Fitting an antibody to an Asp23/Gls24 family protein

How do you hold a surface that is partly greasy and partly charged? Hydrophobic side chains gain from being covered, while charged and polar groups want a partner in exchange for the water they lose. That is the problem posed by this site on an Asp23/Gls24 family envelope stress response protein from Lachnospiraceae.

Here is the target: MAENTFTVEEGVTVTDEVMAAIAGLAASDVEGISYIGNGLTRENISHAGASKLSKGIHIIREEDGSITVRLAVVLKYGYEVPKVCHEIQEKVKTNVTNMTGIQVKEVDIRIASVEVNSTGEQA

And here is our starting antibody Fv: VH: EVQLLESGGGLVQPGGSLRLSCAASGFTFSSYRMSWVRQAPGKGLEWVSAISGSGGSTYYADSVKGRFTISRDNSKNTLYLQMNSLRAEDTAVYYCAKGTKRFNFPLFWGQGTLVTVSS VL: DIVMTQSPDSLAVSLGERATINCKSSQSVYSSSRGISLLAWYQQKPGQPPKLLIYWTLARASGVPDRFSGSGSGTDFTLTISSLQAEDVAVYYCQQYLTNTTTFGQGTKVEIK

Folding the sequences together gives this model.
């Protein structure tokens, strides 16, 4: 197999870098995410190189042709963590499959931190 | 290897008709949206028409609605554009384009065929 | 129909310098079901058919050099050539394909200064 590419359809292939960008954009749409990895946001993912993307988004190829997506996220204060994580998992699975036709076996989320309210008055 | 070969272009008078053909090979023709895109001499690209893989859905730019008809014969791997009531502004190179299964953008383009509408 | 407007109409850039082409849509080309804006960029050299460079706003087509990148969101999009080469002299077009009646920008001619 050609290194680090997925065939979406005849004549259309994507790299792990593009797959990670798609996954990151999907996750970034979910209410409650602050950023992914080392500061990835919806606004900057399209400019991020492979090095920055790999700090928070890993694409794991499964033998059956599916993928597992691993995300390191920072969540906003005041959201229910299990609910936000479920929404991230569903959004990533849905959007990646809609874009590429590739099945997402699993979305593994590591919560690097949860932001606190920056005003001491509300803590 | 994807190959698209347009034919049927030529000189025609205003009000006349032409039928363009695009012979396709190197892919499963019936699975893909096909389109026509034109380019007037010295001008930019203008989308003209598209047709679904089965032929069941067709779409047209406002500038050609009612005058042009896109069709396909999947048994012959051929795309067609019937152009009626031609006008001088229809003068252009007409490109046949192969789309994708999932999206509406042209992935591969033919070399084009020139249509000149002039008295 | 969604109108695509490019700027500038022409651009002269020194070899090795950055070239930036902008494309603005009259309405959003974002697909909520896909999670991305459905925008493509094409390169057309004299006497040749157009060639796909970028799709899905940011994905390079096969064989497209790393110096080409696409970005943007909502209605504002950018094609960037990080270090212009002589072979990059061409006309560049953006295209939205959110709708079945897809539309192209008017084109941007890139030349060596």

Every structure and outcome you will see is computed, and no affinity has been measured. Numbering runs sequentially along each chain, and antibody residues are called heavy or light.

At the outset, heavy CDR3 lies against target E9, while light CDR1 and CDR2 cover a hydrophobic, largely helical patch that includes target V18, I22, L25 and M99. A script picks the substitutions, and each mutant is built on the running best and compared with it.

We begin with R to K at light position 34 and I to V at light position 36. The prediction flags a possible affinity loss. In CDR1, the arginine's hydrogen bond to the target N98 backbone gives way to simple packing, and the shorter valine keeps target M99 but leaves L25. Either change could be responsible, and we keep neither.

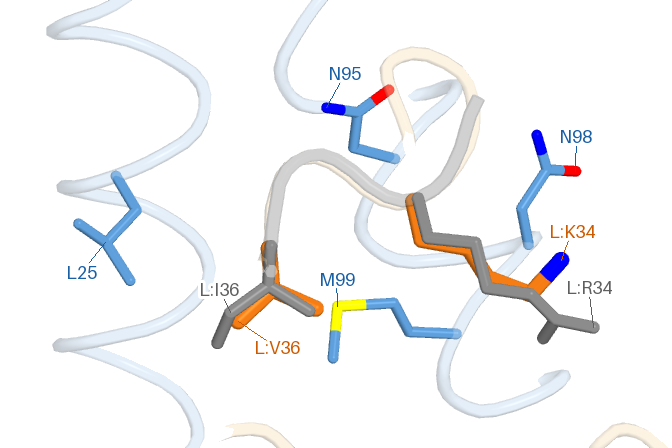
Light R to K at 34 and I to V at 36 near target L25, N98 and M99, with old side chains gray, new ones orange and target residues blue. Dashes in these pictures mark polar contacts in a single prediction; the text follows the consensus of the predictions, so the two can differ.

Next come G to S at heavy position 99 and R to N at heavy position 102, both in CDR3. According to the prediction, the binder is no better or worse at holding the target. Position 99 has no consistent contact either way, and asparagine, like the arginine backbone before it, hydrogen-bonds to target E9. Heavy Y32 loses its bond to target E10 and heavy K101 its packing on E9, apparently at little net cost. The running best stands.

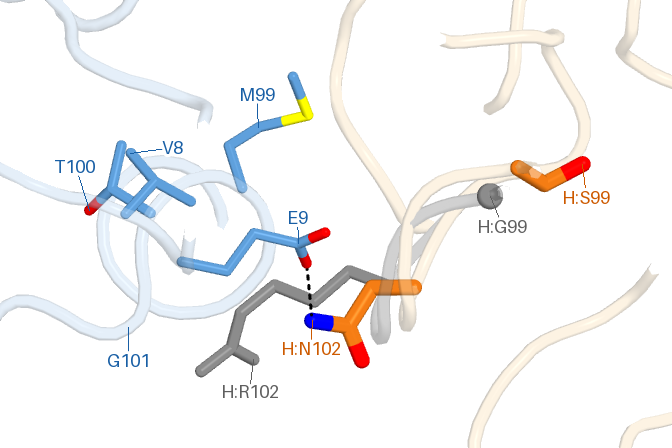
Heavy G to S at 99 and R to N at 102, with target E9, M99 and T100.

Now take W to L at light position 56, in CDR2. This is predicted to weaken binding greatly. The tryptophan spreads across target V14, V18, I22, M99 and T100, whereas the leucine mutant cannot be placed reliably on the target. Hydrophobicity alone seems insufficient here, perhaps because a short, branched side chain fits poorly. We keep tryptophan.

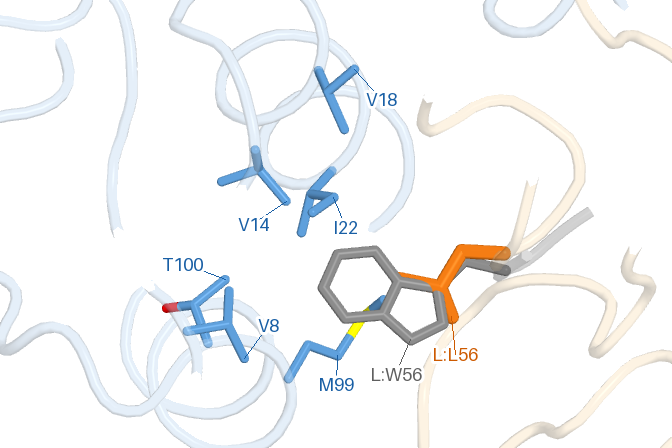
Light W to L at 56, with target V14, V18, I22, M99 and T100.

What about S to D at light position 33? On a computed reading, it seems binding-neutral. Both residues hydrogen-bond to target N98 through their own backbone, which plausibly explains why the side chain matters little. The running best is unchanged.

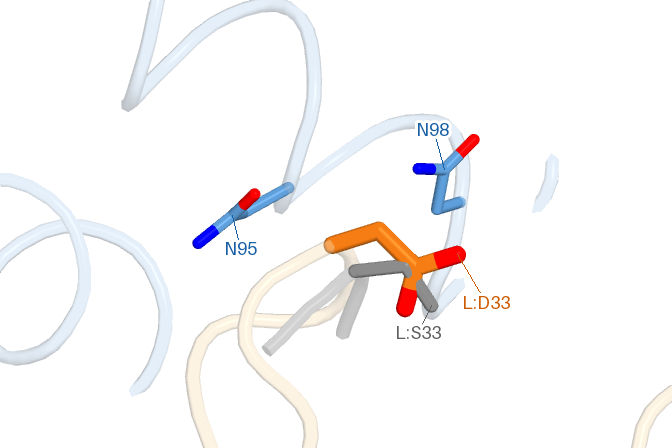
Light S to D at 33, with target N95 and N98.

Next door, we have R to P at light position 34. For binding, this is expected to be detrimental. Proline still touches target M99 and makes a backbone hydrogen bond to N95, but the arginine's bond to N98 disappears, as does that of light S33. Proline restricts the backbone, so it may disturb how this loop meets N98. Arginine stays.

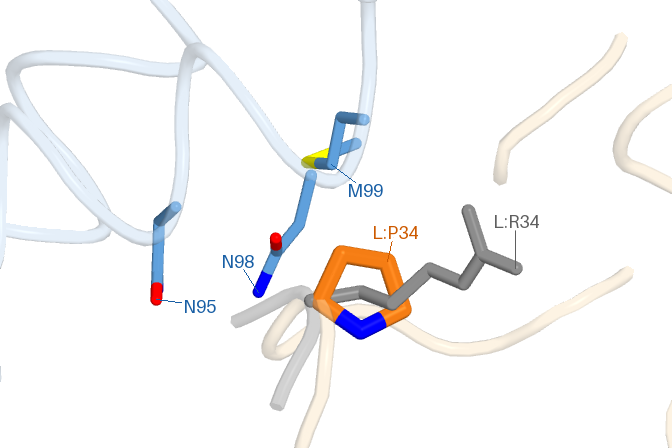
Light R to P at 34, with target N95, N98 and M99.

Over in heavy CDR1, consider Y to R at position 32. The calculation suggests little change in affinity. A hydrogen bond to target E10 becomes a salt bridge, which sounds attractive, but charges on a loop may already be well served by water. We stay with tyrosine.

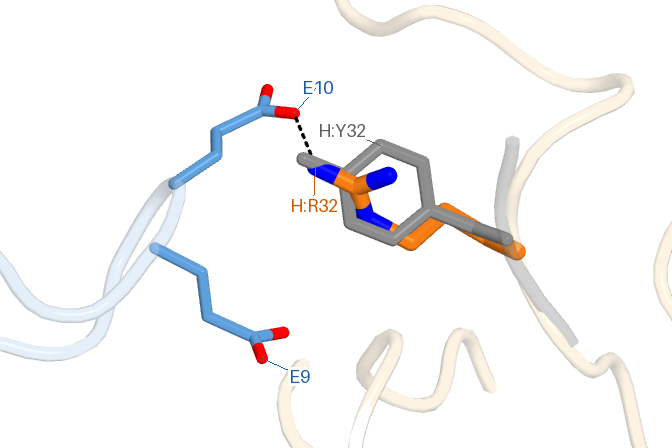
Heavy Y to R at 32, with target E9 and E10.

The next mutant pairs G to S at light position 35 with Y to E at light position 55. The prediction makes it far worse at holding the target. The CDR1 glycine only grazes target L25 and N95, while the framework tyrosine rests on V12 and hydrogen-bonds to the T13 backbone. No dependable complex emerges for the mutant. A charge beside valine could be costly, as could lost glycine flexibility, and we discard both substitutions without knowing which matters.

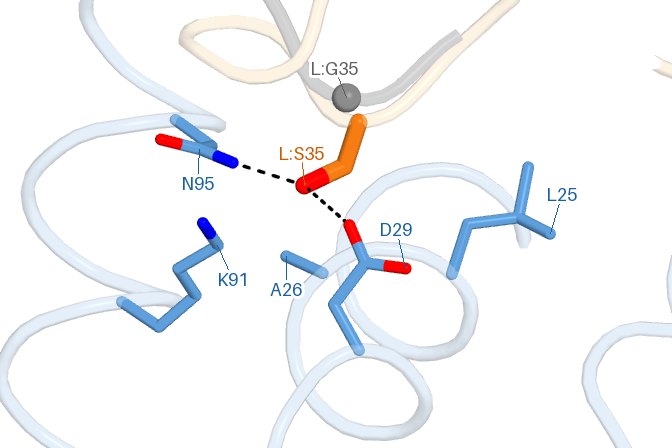
Light G to S at 35, with target L25, K91 and N95.

Now we combine Y to N at heavy position 32 with W to S at light position 56. In the model, this weakens binding. The originals engage target E10 and the hydrophobic patch, respectively, and the mutant's placement is too uncertain to read contacts. I suspect that small, polar serine leaves the patch uncovered, though the asparagine could contribute. Neither goes forward.

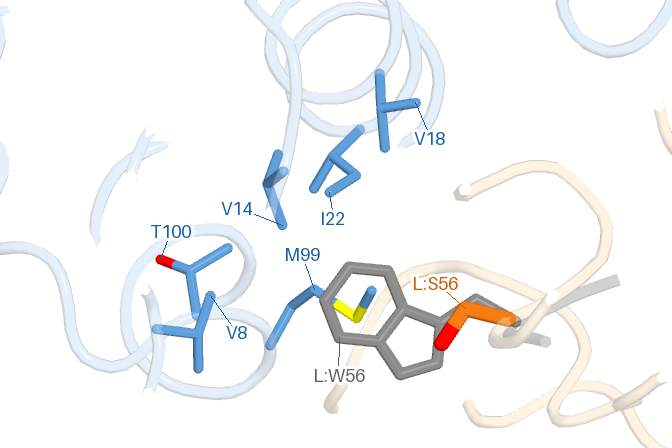
Light W to S at 56, with target V14, V18, I22 and M99.

Then we have K to H at heavy position 101 and A to L at light position 59. At first look, the computation says these hurt binding badly. The lysine lies against target E9 and bonds to it through its backbone, and the alanine touches V18. Again we get no trustworthy arrangement. Leucine might crowd V18, or histidine might unsettle CDR3, so the cause stays open and the running best stands.

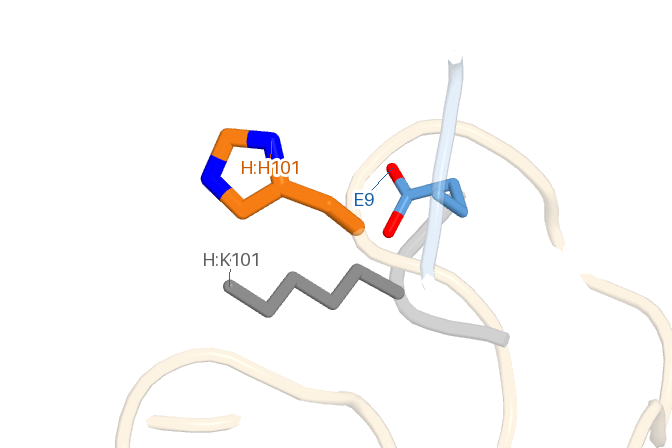
Heavy K to H at 101, with target E9.

Consider Y to R at heavy position 32 together with R to Q at heavy position 102. For predicted binding, the pair is neutral. The new arginine forms a salt bridge with target E9, in place of tyrosine's bond to E10. Glutamine gives up the backbone bond to E9 and just brushes N98 and M99. This acidic edge seems to accept several arrangements, and we adopt neither substitution.

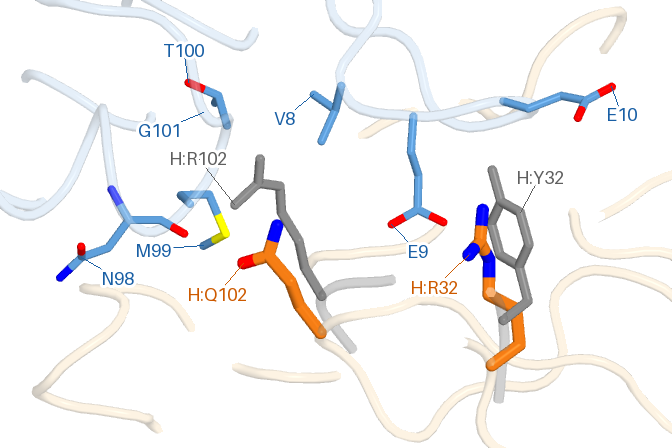
Heavy Y to R at 32 and R to Q at 102, with target E9, E10, N98 and M99.

Next are F to G at heavy position 27 and Y to K at light position 30, each in its chain's CDR1. The model flags a possible affinity gain. Lysine turns a hydrogen bond with target D29 into a salt bridge, despite the like charge of target R42 nearby. Position 27 only skims target E10 before and after, but heavy T28 gains a backbone bond to it. Meanwhile, heavy L107 leaves target V12 and light S71 loses its bond to H47. The salt bridge or a looser heavy loop could explain the gain, and the pair becomes our running best.

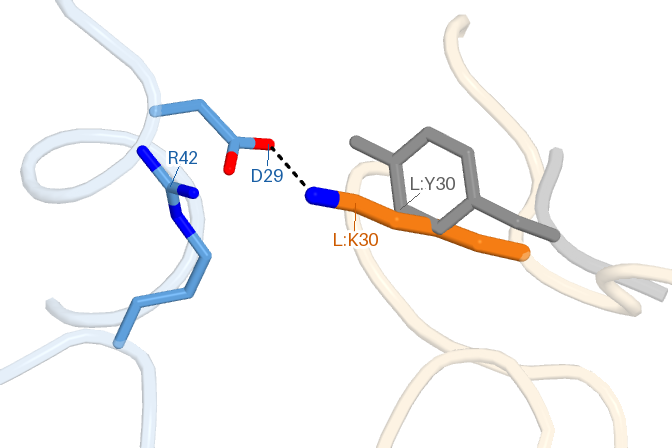
Light Y to K at 30, with target D29 and R42.

On that background we make I to V at light position 36, alone. According to the prediction, the binder holds the target better. Valine keeps target M99 and trades L25 for I22, suggesting a better seat in the patch. Earlier it appeared in a losing pair, which casts suspicion on lysine at light 34, although the background differs too. Valine joins the running best.

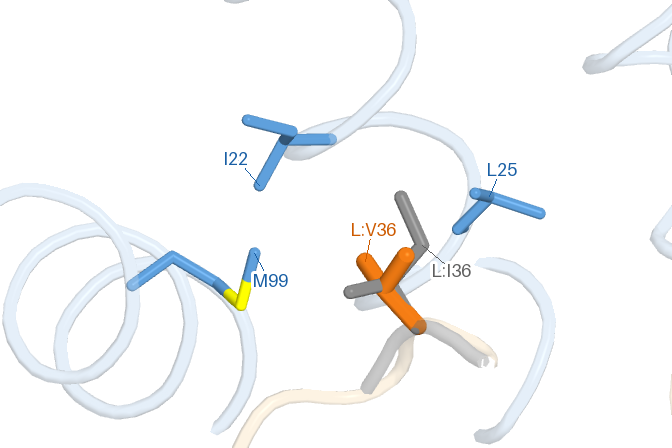
Light I to V at 36, with target I22, L25 and M99.

Now come K to H at light position 30 and R to Q at light position 34. Together they are expected to weaken binding sharply. Histidine, usually uncharged, loses the salt bridge to target D29 and finds no lasting partner. Glutamine keeps target M99 but lacks the arginine's packing on N98. Light V36 also leaves target I22 and heavy F103 leaves M99, and new heavy CDR3 contacts apparently cannot compensate. Each substitution removes a positive charge, but we cannot divide the blame, and we keep neither.

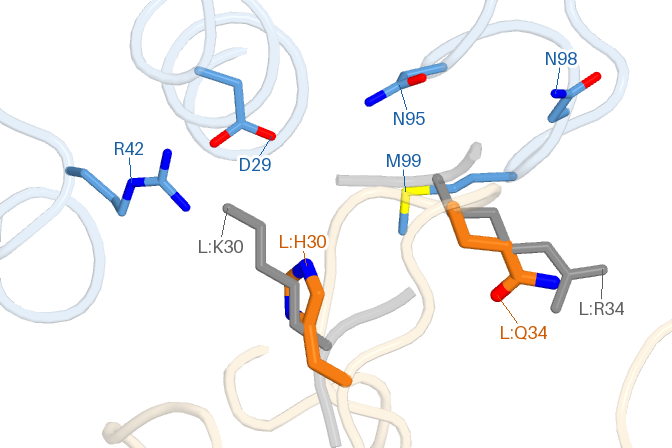
Light K to H at 30 and R to Q at 34, with target D29, R42, N98 and M99.

Take S to D at light position 33 with W to M at light position 56. In the computed comparison, this seems to help binding. Aspartate preserves the backbone bond to target N98. Methionine covers less than tryptophan, retaining target V14 and M99, but heavy F103 now reaches V8, light L38 reaches M99, and heavy R102 bonds to the N98 backbone. Heavy T28 loses its bond to target E10. Unlike leucine, a flexible, unbranched side chain may let its neighbors settle in. Aspartate was neutral alone on the earlier background, which points toward methionine without isolating it. Both are kept.

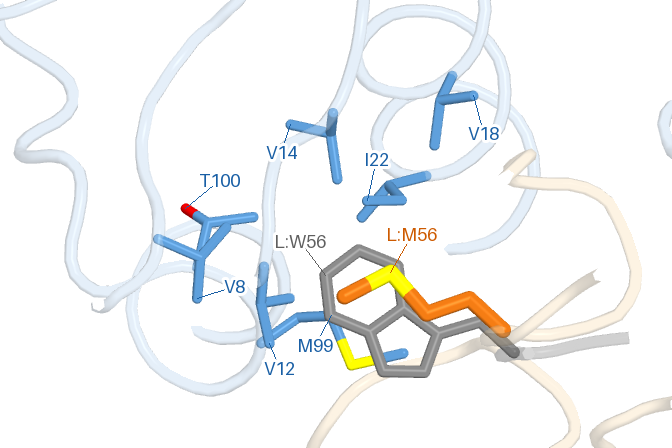
Light W to M at 56, with target V8, V14, I22 and M99.

That mutant is our overall best, predicted to bind far better than the start, with a confidently modelled interface. It carries F to G at heavy 27 and, on the light chain, Y to K at 30, S to D at 33, I to V at 36 and W to M at 56.

Its sequence is: VH: EVQLLESGGGLVQPGGSLRLSCAASGGTFSSYRMSWVRQAPGKGLEWVSAISGSGGSTYYADSVKGRFTISRDNSKNTLYLQMNSLRAEDTAVYYCAKGTKRFNFPLFWGQGTLVTVSS VL: DIVMTQSPDSLAVSLGERATINCKSSQSVKSSDRGVSLLAWYQQKPGQPPKLLIYMTLARASGVPDRFSGSGSGTDFTLTISSLQAEDVAVYYCQQYLTNTTTFGQGTKVEIK

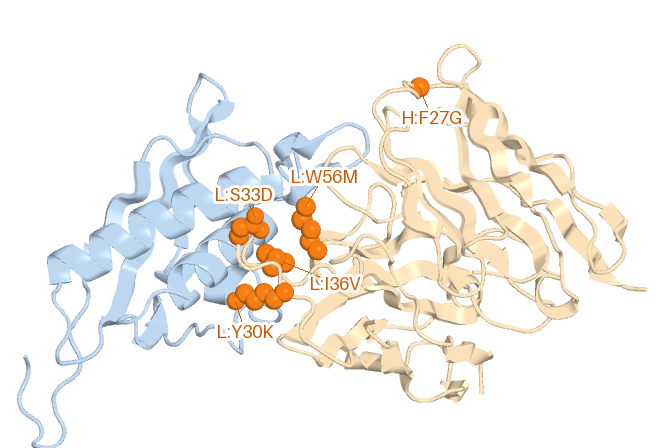
The final complex, with the target pale blue, the binder pale orange and side chains that differ from the start as orange spheres.

So what does this target want? The predictions favor well-fitted hydrophobic cover around target V14, I22 and M99, with methionine or tryptophan at light 56 and valine at light 36, supported by light L38 and heavy F103. At the rim, they favor lysine at light 30 facing target D29, arginine at light 34 beside N98, and a backbone bond to N98 from light 33. Heavy CDR3 holds target E9, where an added salt bridge from heavy 32 brings no evident gain.

They disfavor leucine at light 56 and proline at light 34. More tentatively, since these were changed only in pairs, they argue against a small polar residue at light 56, and for leaving heavy K101 and light G35, Y55 and A59 as they are.